# Fitting a minibinder to shikimate kinase

The surface this binder covers on shikimate kinase from Marinilabiliaceae includes a hydrophobic patch with a neighbouring loop, a cluster of positive charges, and a helix bearing an exposed phenylalanine. An 84-residue helical minibinder lies across them.

Target sequence: MTQRVYLIGFMGSGKSTLGRWLADTMEGWTFLDLDHFIENKFHKTIAQIFDEKGEQGFRQIEAMCLNEVSSFEKVIIGAGGGTPCFFDNMEVMNNSGLTIYLQLRPEVIYQRLQTSKTQRPLISGMQGIELLNFIKHKLSQREPYYLKAKLIADAENWKIVDFVKAIAKHS

Starting binder: GVDEKVDAAKDIFLETIAYFAKRNLALADSALDQYAYFDHRLDEAETDEEKERILRDMIKMQKKFLRMGGLAGSPFEKGLNKLE

Modelled complex:
């Protein structure tokens, strides 16, 4: 019986919103944001941890915390976009629960990142296409890890009921 | 108000990431991960006081990336200074 569901995917994929809705829908389940768990355990923000220990130190802490939460029961875990790409983290998640990749097109991710409504001149003159191309590049580097998930979900079109059914089917 | 400052800081952050994407992929990669973290925290914030604290931390992190990328004193940093 499935006791842990891991939501993974690129930024802008809606992991936290979906995770909270799933936990509210699935009786007895709770949502755990991995970044919040880290912050509570160390009494520091992620930004403070990065500042003090750099990325390598943060990723080591993240992997340790992931191993800890992998034994929690009836939990929906929202992992950061980079989490699956380091150490054996994808294996830890796949061996301890159901992994769901929230797949989005890079164009949709790009649109979701642009939240400003104010027209402002670009400081550097940089075009939005450069950011979109970087998102495509970064996704191409990360997606091979995400595709190791047990379930690939169309995050653009799936509704909460689709996720609940898929989780039940995999249990 | 604080929402306008947040939007401006986010725009500068995304421009900085785009700039690094053409020059230093590892730096762009780290910066985008930090952008995602701050964007998420700003979406969770319920008060202007929380947003102000997150904004200050985000600007501090942006300035760190700018120094790492050789952009101290750049238009990016000057833009951030106006938001403090």
């Amino acid at each position: 019986m499935t006791q842990r569901v891991y939501l993974i995917g690129f930024m802008g994929s809606g992991k936290s919103t979906l995770g909270r809705w799933l936990a509210d829908t699935m009786e007895g389940w709770t949502f755990l944001d991995l970044d919040h768990f880290i912050e509570n355990k160390f009494h520091k923000t992620i930004a403070q941890i990065f500042d003090e220990k750099g990325e390598q130190g943060f990723r080591q802490i993240e992997a340790m915390c992931l191993n800890e939460v992998s034994s929690f029961e009836k939990v929906i875990i929202g992992a950061g976009g980079g989490t699956p790409c380091f150490f054996d983290n994808m294996e830890v998640m796949n061996n301890s629960g159901l992994t769901i990749y929230l797949q989005l097109r890079p164009e949709v991710i790009y649109q979701r990142l642009q939240t400003s409504k104010t027209q402002r001149p670009l400081i550097s003159g940089m075009q939005g296409i450069e950011l979109l191309n970087f998102i495509k590049h970064k996704l191409s580097q990360r997606e091979p890890y995400y595709l190791k998930a047990k379930l690939i979900a169309d995050a653009e079109n799936w509704k909460i009921v689709d996720f609940v059914k898929a989780i039940a089917k995999h249990s | 108000g604080v929402d306008e400052k947040v939007d401006a800081a986010k725009d500068i952050f995304l421009e900085t990431i785009a700039y690094f994407a053409k020059r230093n992929l590892a730096l762009a990669d780290s910066a985008l991960d930090q952008y995602a973290y701050f964007d998420h925290r700003l979406d969770e914030a319920e008060t202007d006081e929380e947003k102000e604290r997150i904004l200050r931390d985000m600007i501090k992190m942006q300035k760190k990336f700018l120094r790492m990328g050789g952009l101290a004193g750049s238009p990016f940093e000057k833009g951030l200074n106006k938001l403090e």

Every structure here is computed, and every effect on binding is a judgement of a modelled interface rather than a measurement. Each mutant is made from, and compared with, the template, meaning the best design so far. Replacements are always in the binder, and the partners they touch belong to the target.

## The faces of helices 1 and 2

Q: Take aspartate 7 to valine with leucine 25 to isoleucine. Asp7, in helix 1, grazes the target's Thr115, while Leu25, in helix 2, rests on Phe134 and His137. Is this mutant predicted to bind more strongly than the template?

A: No, about equally, so the template stays. Val7 only brushes Arg120, and Ile25 keeps both partners, probably because one branched hydrocarbon can stand in for another here.

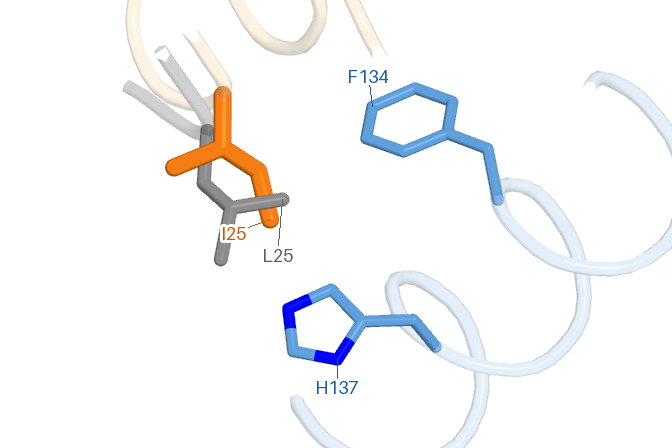
Leucine 25 to isoleucine beside Phe134 and His137, with the old side chain gray, the new one orange and target residues blue. In every panel, a dashed line is a polar contact in that particular model; only those that persist from model to model count as bonds in the text.

Q: Arg41, in helix 2, forms a salt bridge with the target's Glu39. Does arginine 41 to threonine make a weaker binder?

A: No, predicted binding is essentially unchanged, and the template stands. Thr41 has no steady partner, suggesting that the bridge adds little.

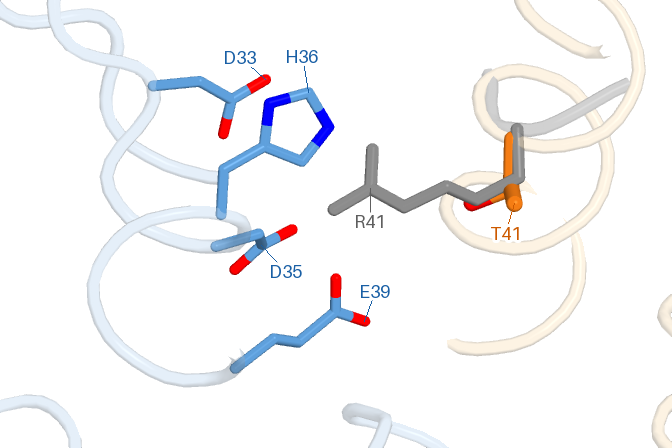
Arginine 41 to threonine, near the target's His36 and Glu39.

Q: Ala21, in helix 1, touches the target's Phe134, and Leu32, in helix 2, lies against Met11, Phe134 and Lys138. Is alanine 21 to valine with leucine 32 to tyrosine bad news for binding?

A: Yes, predicted binding suffers badly, and both are dropped. Val21 still meets Phe134 and Tyr32 adds Phe10, Leu113 and Ile135, but binder Asp29 loses its backbone hydrogen bond to Lys138. Extra bulk at either position may disturb a close fit.

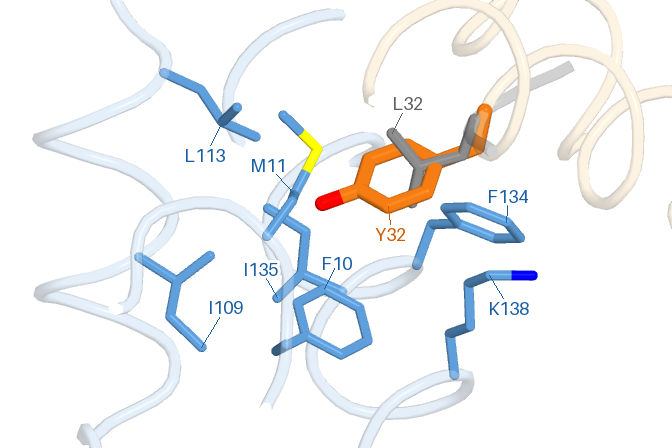
Leucine 32 to tyrosine, among the target's Phe10, Met11, Phe134 and Lys138.

## Helix 3 opposite target Thr45

Q: Asp57, in helix 3, makes no steady contact with the target. After aspartate 57 to glutamate, how well does the design bind?

A: Probably better than before, by prediction, and this becomes the template. Glu57 hydrogen-bonds to Thr45 and settles against Thr45 and Ala47, although binder Arg41 loses its salt bridge. One extra methylene apparently supplies the missing reach.

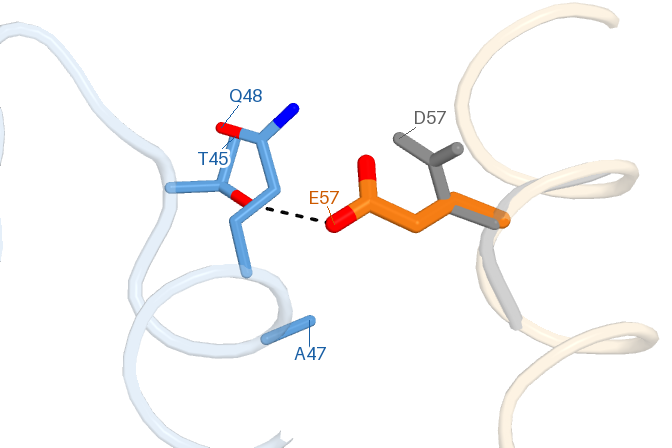
Aspartate 57 to glutamate, beside the target's Thr45, Ala47 and Gln48.

## The target's loop and hydrophobic patch

Q: Asp11, in helix 1, skims the target's Thr118 and Arg120. Does aspartate 11 to glutamate sacrifice binding strength?

A: No, computed strength is preserved, and the template keeps aspartate. Glu11 gains a hydrogen bond to Thr115 and a salt bridge with Arg120, but competition from water may cancel their benefit.

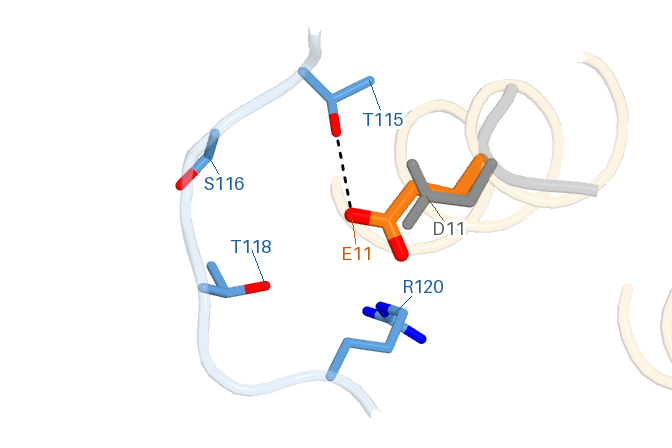
Aspartate 11 to glutamate, near the target's Thr115, Thr118 and Arg120.

Q: In this template, Leu25 leans on the target's Phe134. Does leucine 25 to glutamate do anything to binding at all?

A: Not really; it is predicted to be neutral and is not kept. Glu25 trades the ring contact for a hydrogen bond to His137, as a tolerant edge position might allow.

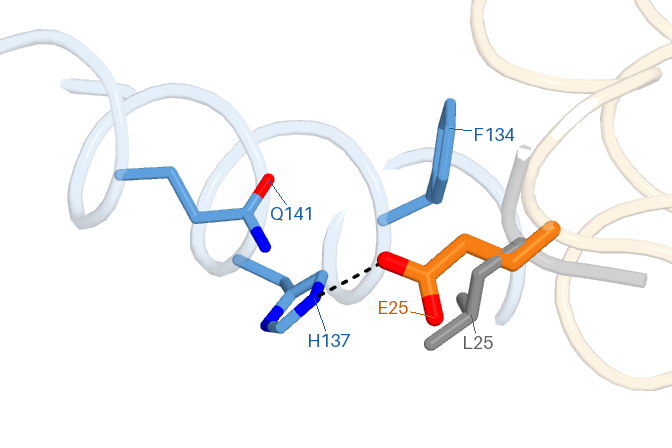
Leucine 25 to glutamate, beside the target's Phe134, His137 and Gln141.

Q: Leu14, in helix 1, meets the target's Leu131. Does leucine 14 to tyrosine give a stronger binder than the template?

A: No, a far weaker one in the prediction, so leucine stays. Tyr14 still touches Leu131, so the contacts leave the drop unexplained. Perhaps a rigid ring with a polar tip fits this hydrophobic spot poorly.

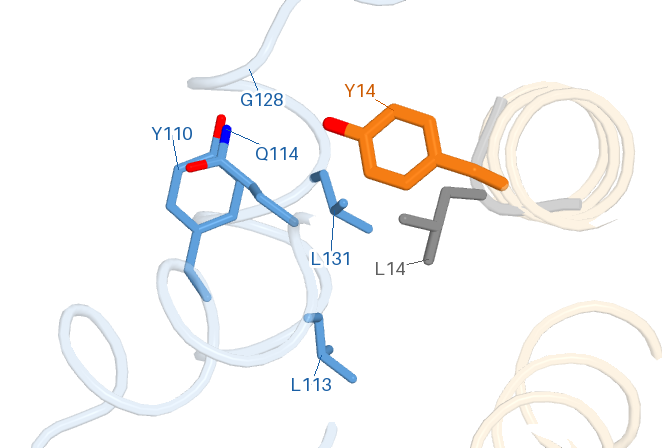
Leucine 14 to tyrosine, near the target's Leu113, Gln114 and Leu131.

Q: Ala21 presents just a methyl group to the target's Phe134. Does alanine 21 to tryptophan weaken the binder?

A: Yes, modelled binding is much weaker, and alanine remains. Trp21 hydrogen-bonds to Glu130 and touches Asn133, Phe134 and His137. Meanwhile binder Lys22 leaves Glu130, binder Leu25 leaves Phe134, and binder Asp29 loses its backbone bond to Lys138. The large ring seems to wedge its neighbours away.

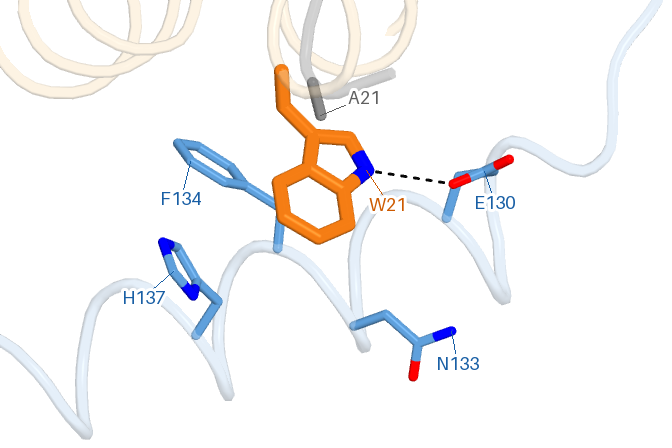
Alanine 21 to tryptophan, against the target's Glu130, Asn133, Phe134 and His137.

Q: Leu32 nestles among the target's Met11, Phe134 and Lys138, while Glu57 holds Thr45 and Ala47. Is leucine 32 to asparagine with glutamate 57 to aspartate bad news?

A: Yes, expected binding falls steeply, and neither is kept. Asn32 retains its neighbours and hydrogen-bonds to Lys138, but Asp57 loses its grip. Binder Asp29 also loses its salt bridge, and binder Tyr35 parts from Leu113. Both a polar amide in a greasy site and the shortened acid may contribute.

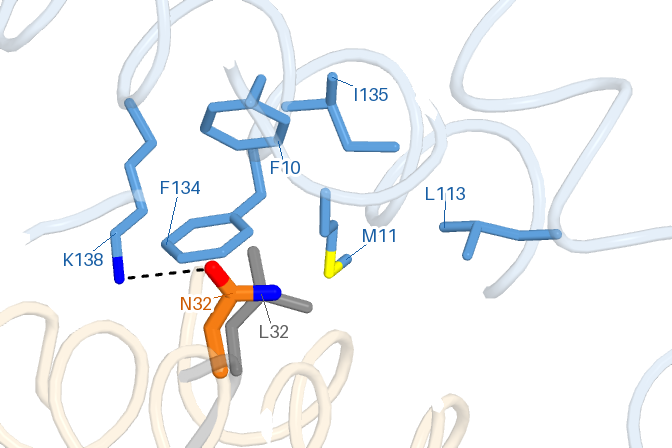
Leucine 32 to asparagine, among the target's Met11, Leu113, Phe134 and Lys138.

## Around target Leu122 and Phe50

Q: Return to Asp11, only lightly touching the target's Thr118 and Arg120. After aspartate 11 to proline, how well does the design bind?

A: It is predicted to bind better, and becomes the template. Pro11 rests on Leu122, which binder Glu15 releases. Binder Asp3 now meets Lys117, and binder Asp7 hydrogen-bonds to the backbone of Lys117 and Thr118. Proline usually strains a helix, but here it may reposition the start of helix 1 against the loop.

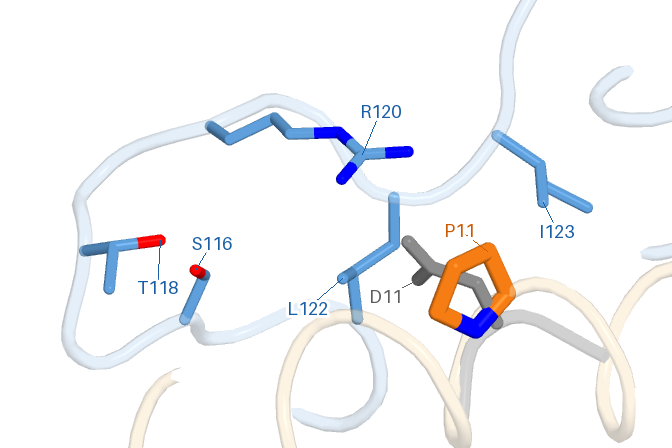
Aspartate 11 to proline, near the target's Thr118, Arg120 and Leu122.

Q: Pro11 sits on the target's Leu122, and Ser30, in helix 2, scarcely reaches Phe50. Does proline 11 to glutamate with serine 30 to glutamine sacrifice strength?

A: No, computed strength improves, and both enter the template. Glu11 keeps the Leu122 contact, while binder Gln30 and Gln34 both lie against Phe50. Glutamate at 11 was neutral earlier, which points toward glutamine's longer reach, though the two replacements may cooperate.

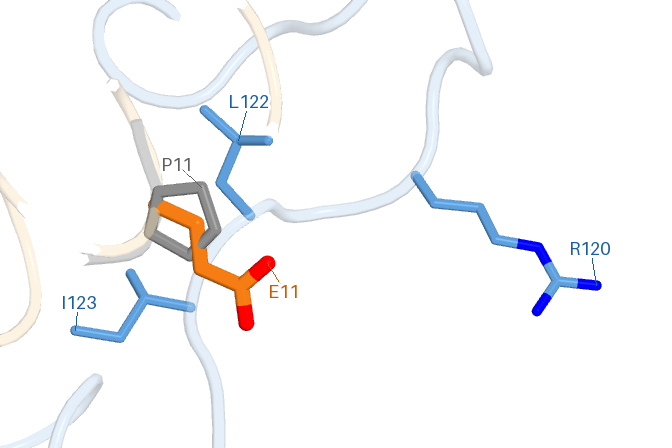
Proline 11 to glutamate, beside the target's Arg120, Leu122 and Ile123.

## Along helix 2

Q: Leu25 still lies on the target's Phe134. Does leucine 25 to alanine affect binding at all?

A: Not appreciably in the prediction, so the template stays. Ala25 hardly reaches Phe134, and binder Ile17 loses that contact too. The other residues around the ring probably suffice.

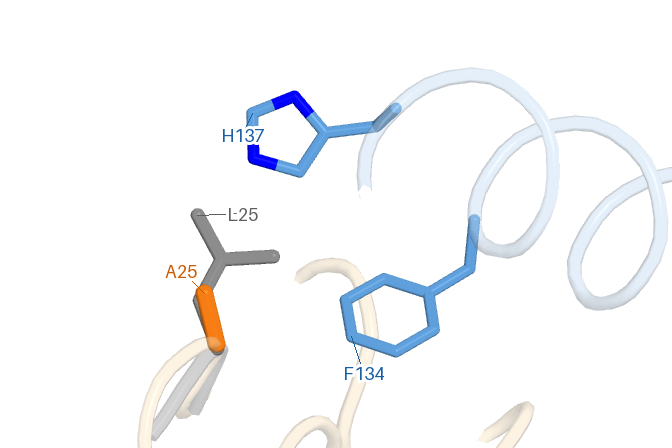
Leucine 25 to alanine, beside the target's Phe134 and His137.

Q: Asp29, in helix 2, holds the target's Lys138 through a salt bridge and a backbone hydrogen bond, close to the like-charged Glu55. Does aspartate 29 to glutamate give a stronger binder?

A: No, predicted binding is far weaker, and aspartate stays. Glu29 keeps the bridge and touches Phe134 but loses the backbone bond, while binder Asp3 and Asp7 lose loop contacts. With charge conserved, the extra length is the likely problem.

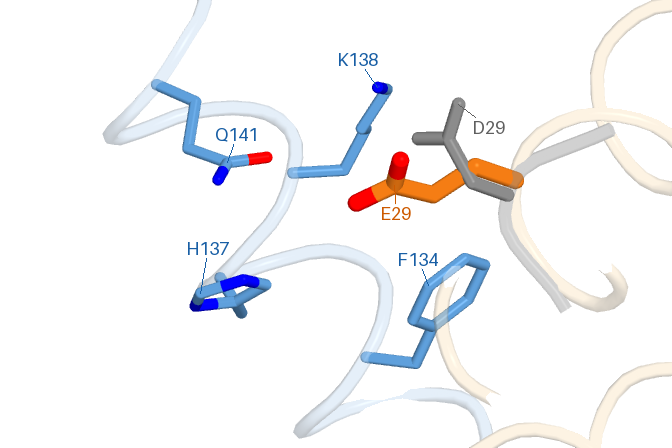
Aspartate 29 to glutamate, near the target's Phe134 and Lys138.

Q: Arg41 now rests against the target's Thr45. Does arginine 41 to serine make a weaker binder?

A: No, modelled binding is about the same, and the template stands. Ser41 has no steady contact, and binder His40 loses its bond to target Asp33, while binder Asp7 gains hydrogen bonds to the loop. Again the arginine looks dispensable.

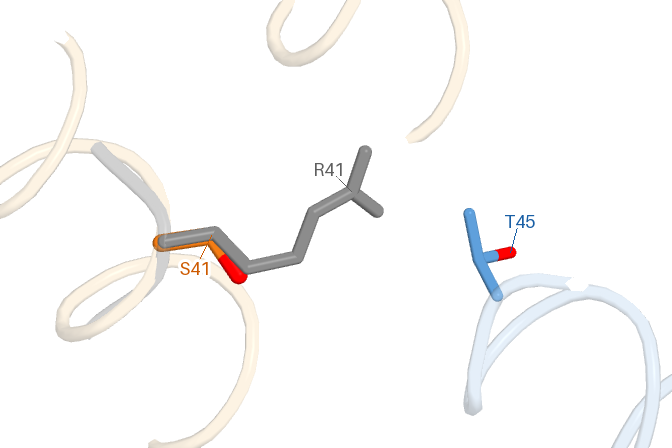
Arginine 41 to serine, near the target's Thr45.

## The flanks of the interface

Q: Leu14 now fits among the target's Gln114, Leu122, Ile123 and Leu131. Glu44, in helix 2, pairs with Arg20 and hydrogen-bonds to His36, near target Asp33. Is leucine 14 to phenylalanine with glutamate 44 to arginine bad news?

A: Yes, predicted binding suffers greatly, and both are discarded. Phe14 keeps its partners and adds Leu113, whereas Arg44 loses both polar links and faces the positive Arg20. Repulsion, aromatic bulk or both could be responsible.

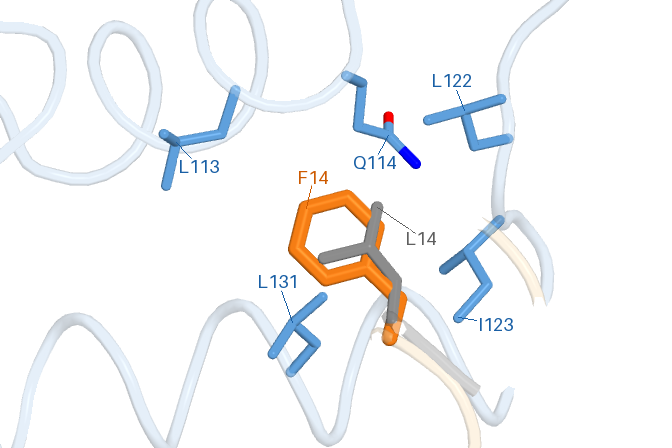
Leucine 14 to phenylalanine, among the target's Leu113, Leu122, Ile123 and Leu131.

Q: Gln34, in helix 2, lies against the target's Phe50. After glutamine 34 to tryptophan, how well does the design bind?

A: Probably less well, as computed, so glutamine stays. Trp34 covers Ile46, Ala47 and Phe50, yet distant binder Asp7 loses Ser116, Lys117 and Leu122. The added bulk may tilt the binder away from the loop.

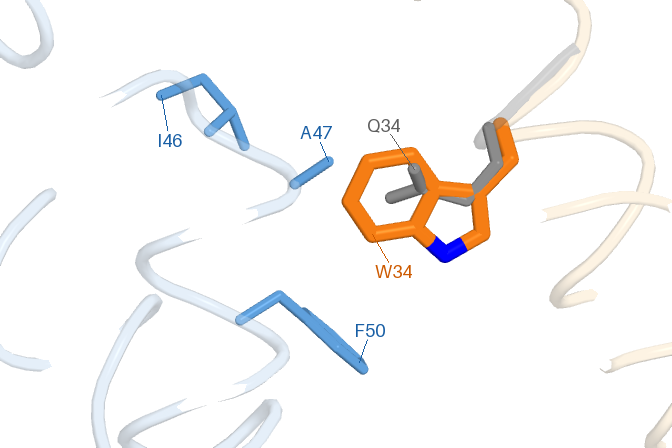
Glutamine 34 to tryptophan, against the target's Ile46, Ala47 and Phe50.

Q: Glu11 touches the target's Leu122, and Leu14 meets Gln114, Leu122, Ile123 and Leu131. Does glutamate 11 to glycine with leucine 14 to asparagine sacrifice strength?

A: Yes, a great deal of predicted strength is lost, and neither is kept. Gly11 merely brushes Thr115 and Ser116, Asn14 retains only Leu131, and binder Asp3 and Asp7 release Lys117. Glycine may loosen the helix while asparagine removes hydrophobic contact, but their shares cannot be separated.

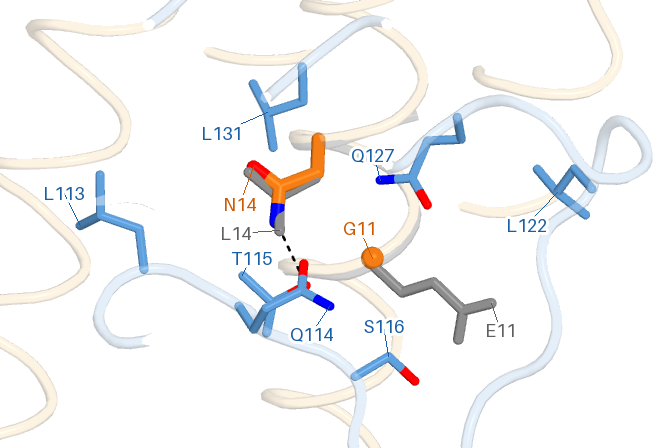
Leucine 14 to asparagine and glutamate 11 to glycine, near the target's Thr115, Ser116, Leu122 and Leu131.

## The whole interface

The best design carries aspartate 11 to glutamate, serine 30 to glutamine and aspartate 57 to glutamate. It is predicted to bind far better than the starting design, with a confidently modelled interface.

Final binder: GVDEKVDAAKEIFLETIAYFAKRNLALADQALDQYAYFDHRLDEAETDEEKERILREMIKMQKKFLRMGGLAGSPFEKGLNKLE

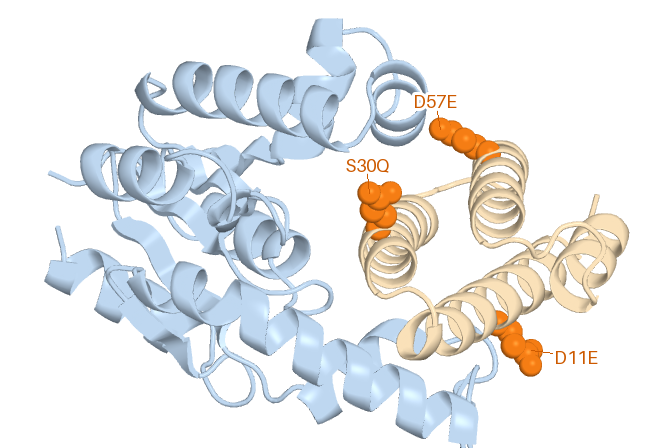
The final complex, with the target pale blue, the binder pale orange and side chains that differ from the start as orange spheres.

On the target's hydrophobic patch, the predictions favor a close fit: leucine at binder position 14, a small alanine at 21 and probably leucine at 32, which is only ever replaced alongside another residue. Against the target's positive charges, they favor the short Asp29 beside Lys138. Binder Asp33, never varied, bridges to Arg59, Lys138 and Arg142, and binder Glu44 pairs with Arg20.

Modest extra reach is favored where a side chain falls short, with glutamate at 57 meeting Thr45 and Ala47, and probably glutamine at 30 meeting Phe50. Position 11 can touch Leu122 as proline or glutamate, while 25 and 41 tolerate every replacement tried.

The predictions argue against large rings at 14, 21 and 34 and a longer acid at 29. Paired replacements also cast suspicion on asparagine at 14 or 32, glycine at 11 and a positive charge at 44. Above all, they disfavor bulk that wins local contacts at the cost of the fit elsewhere.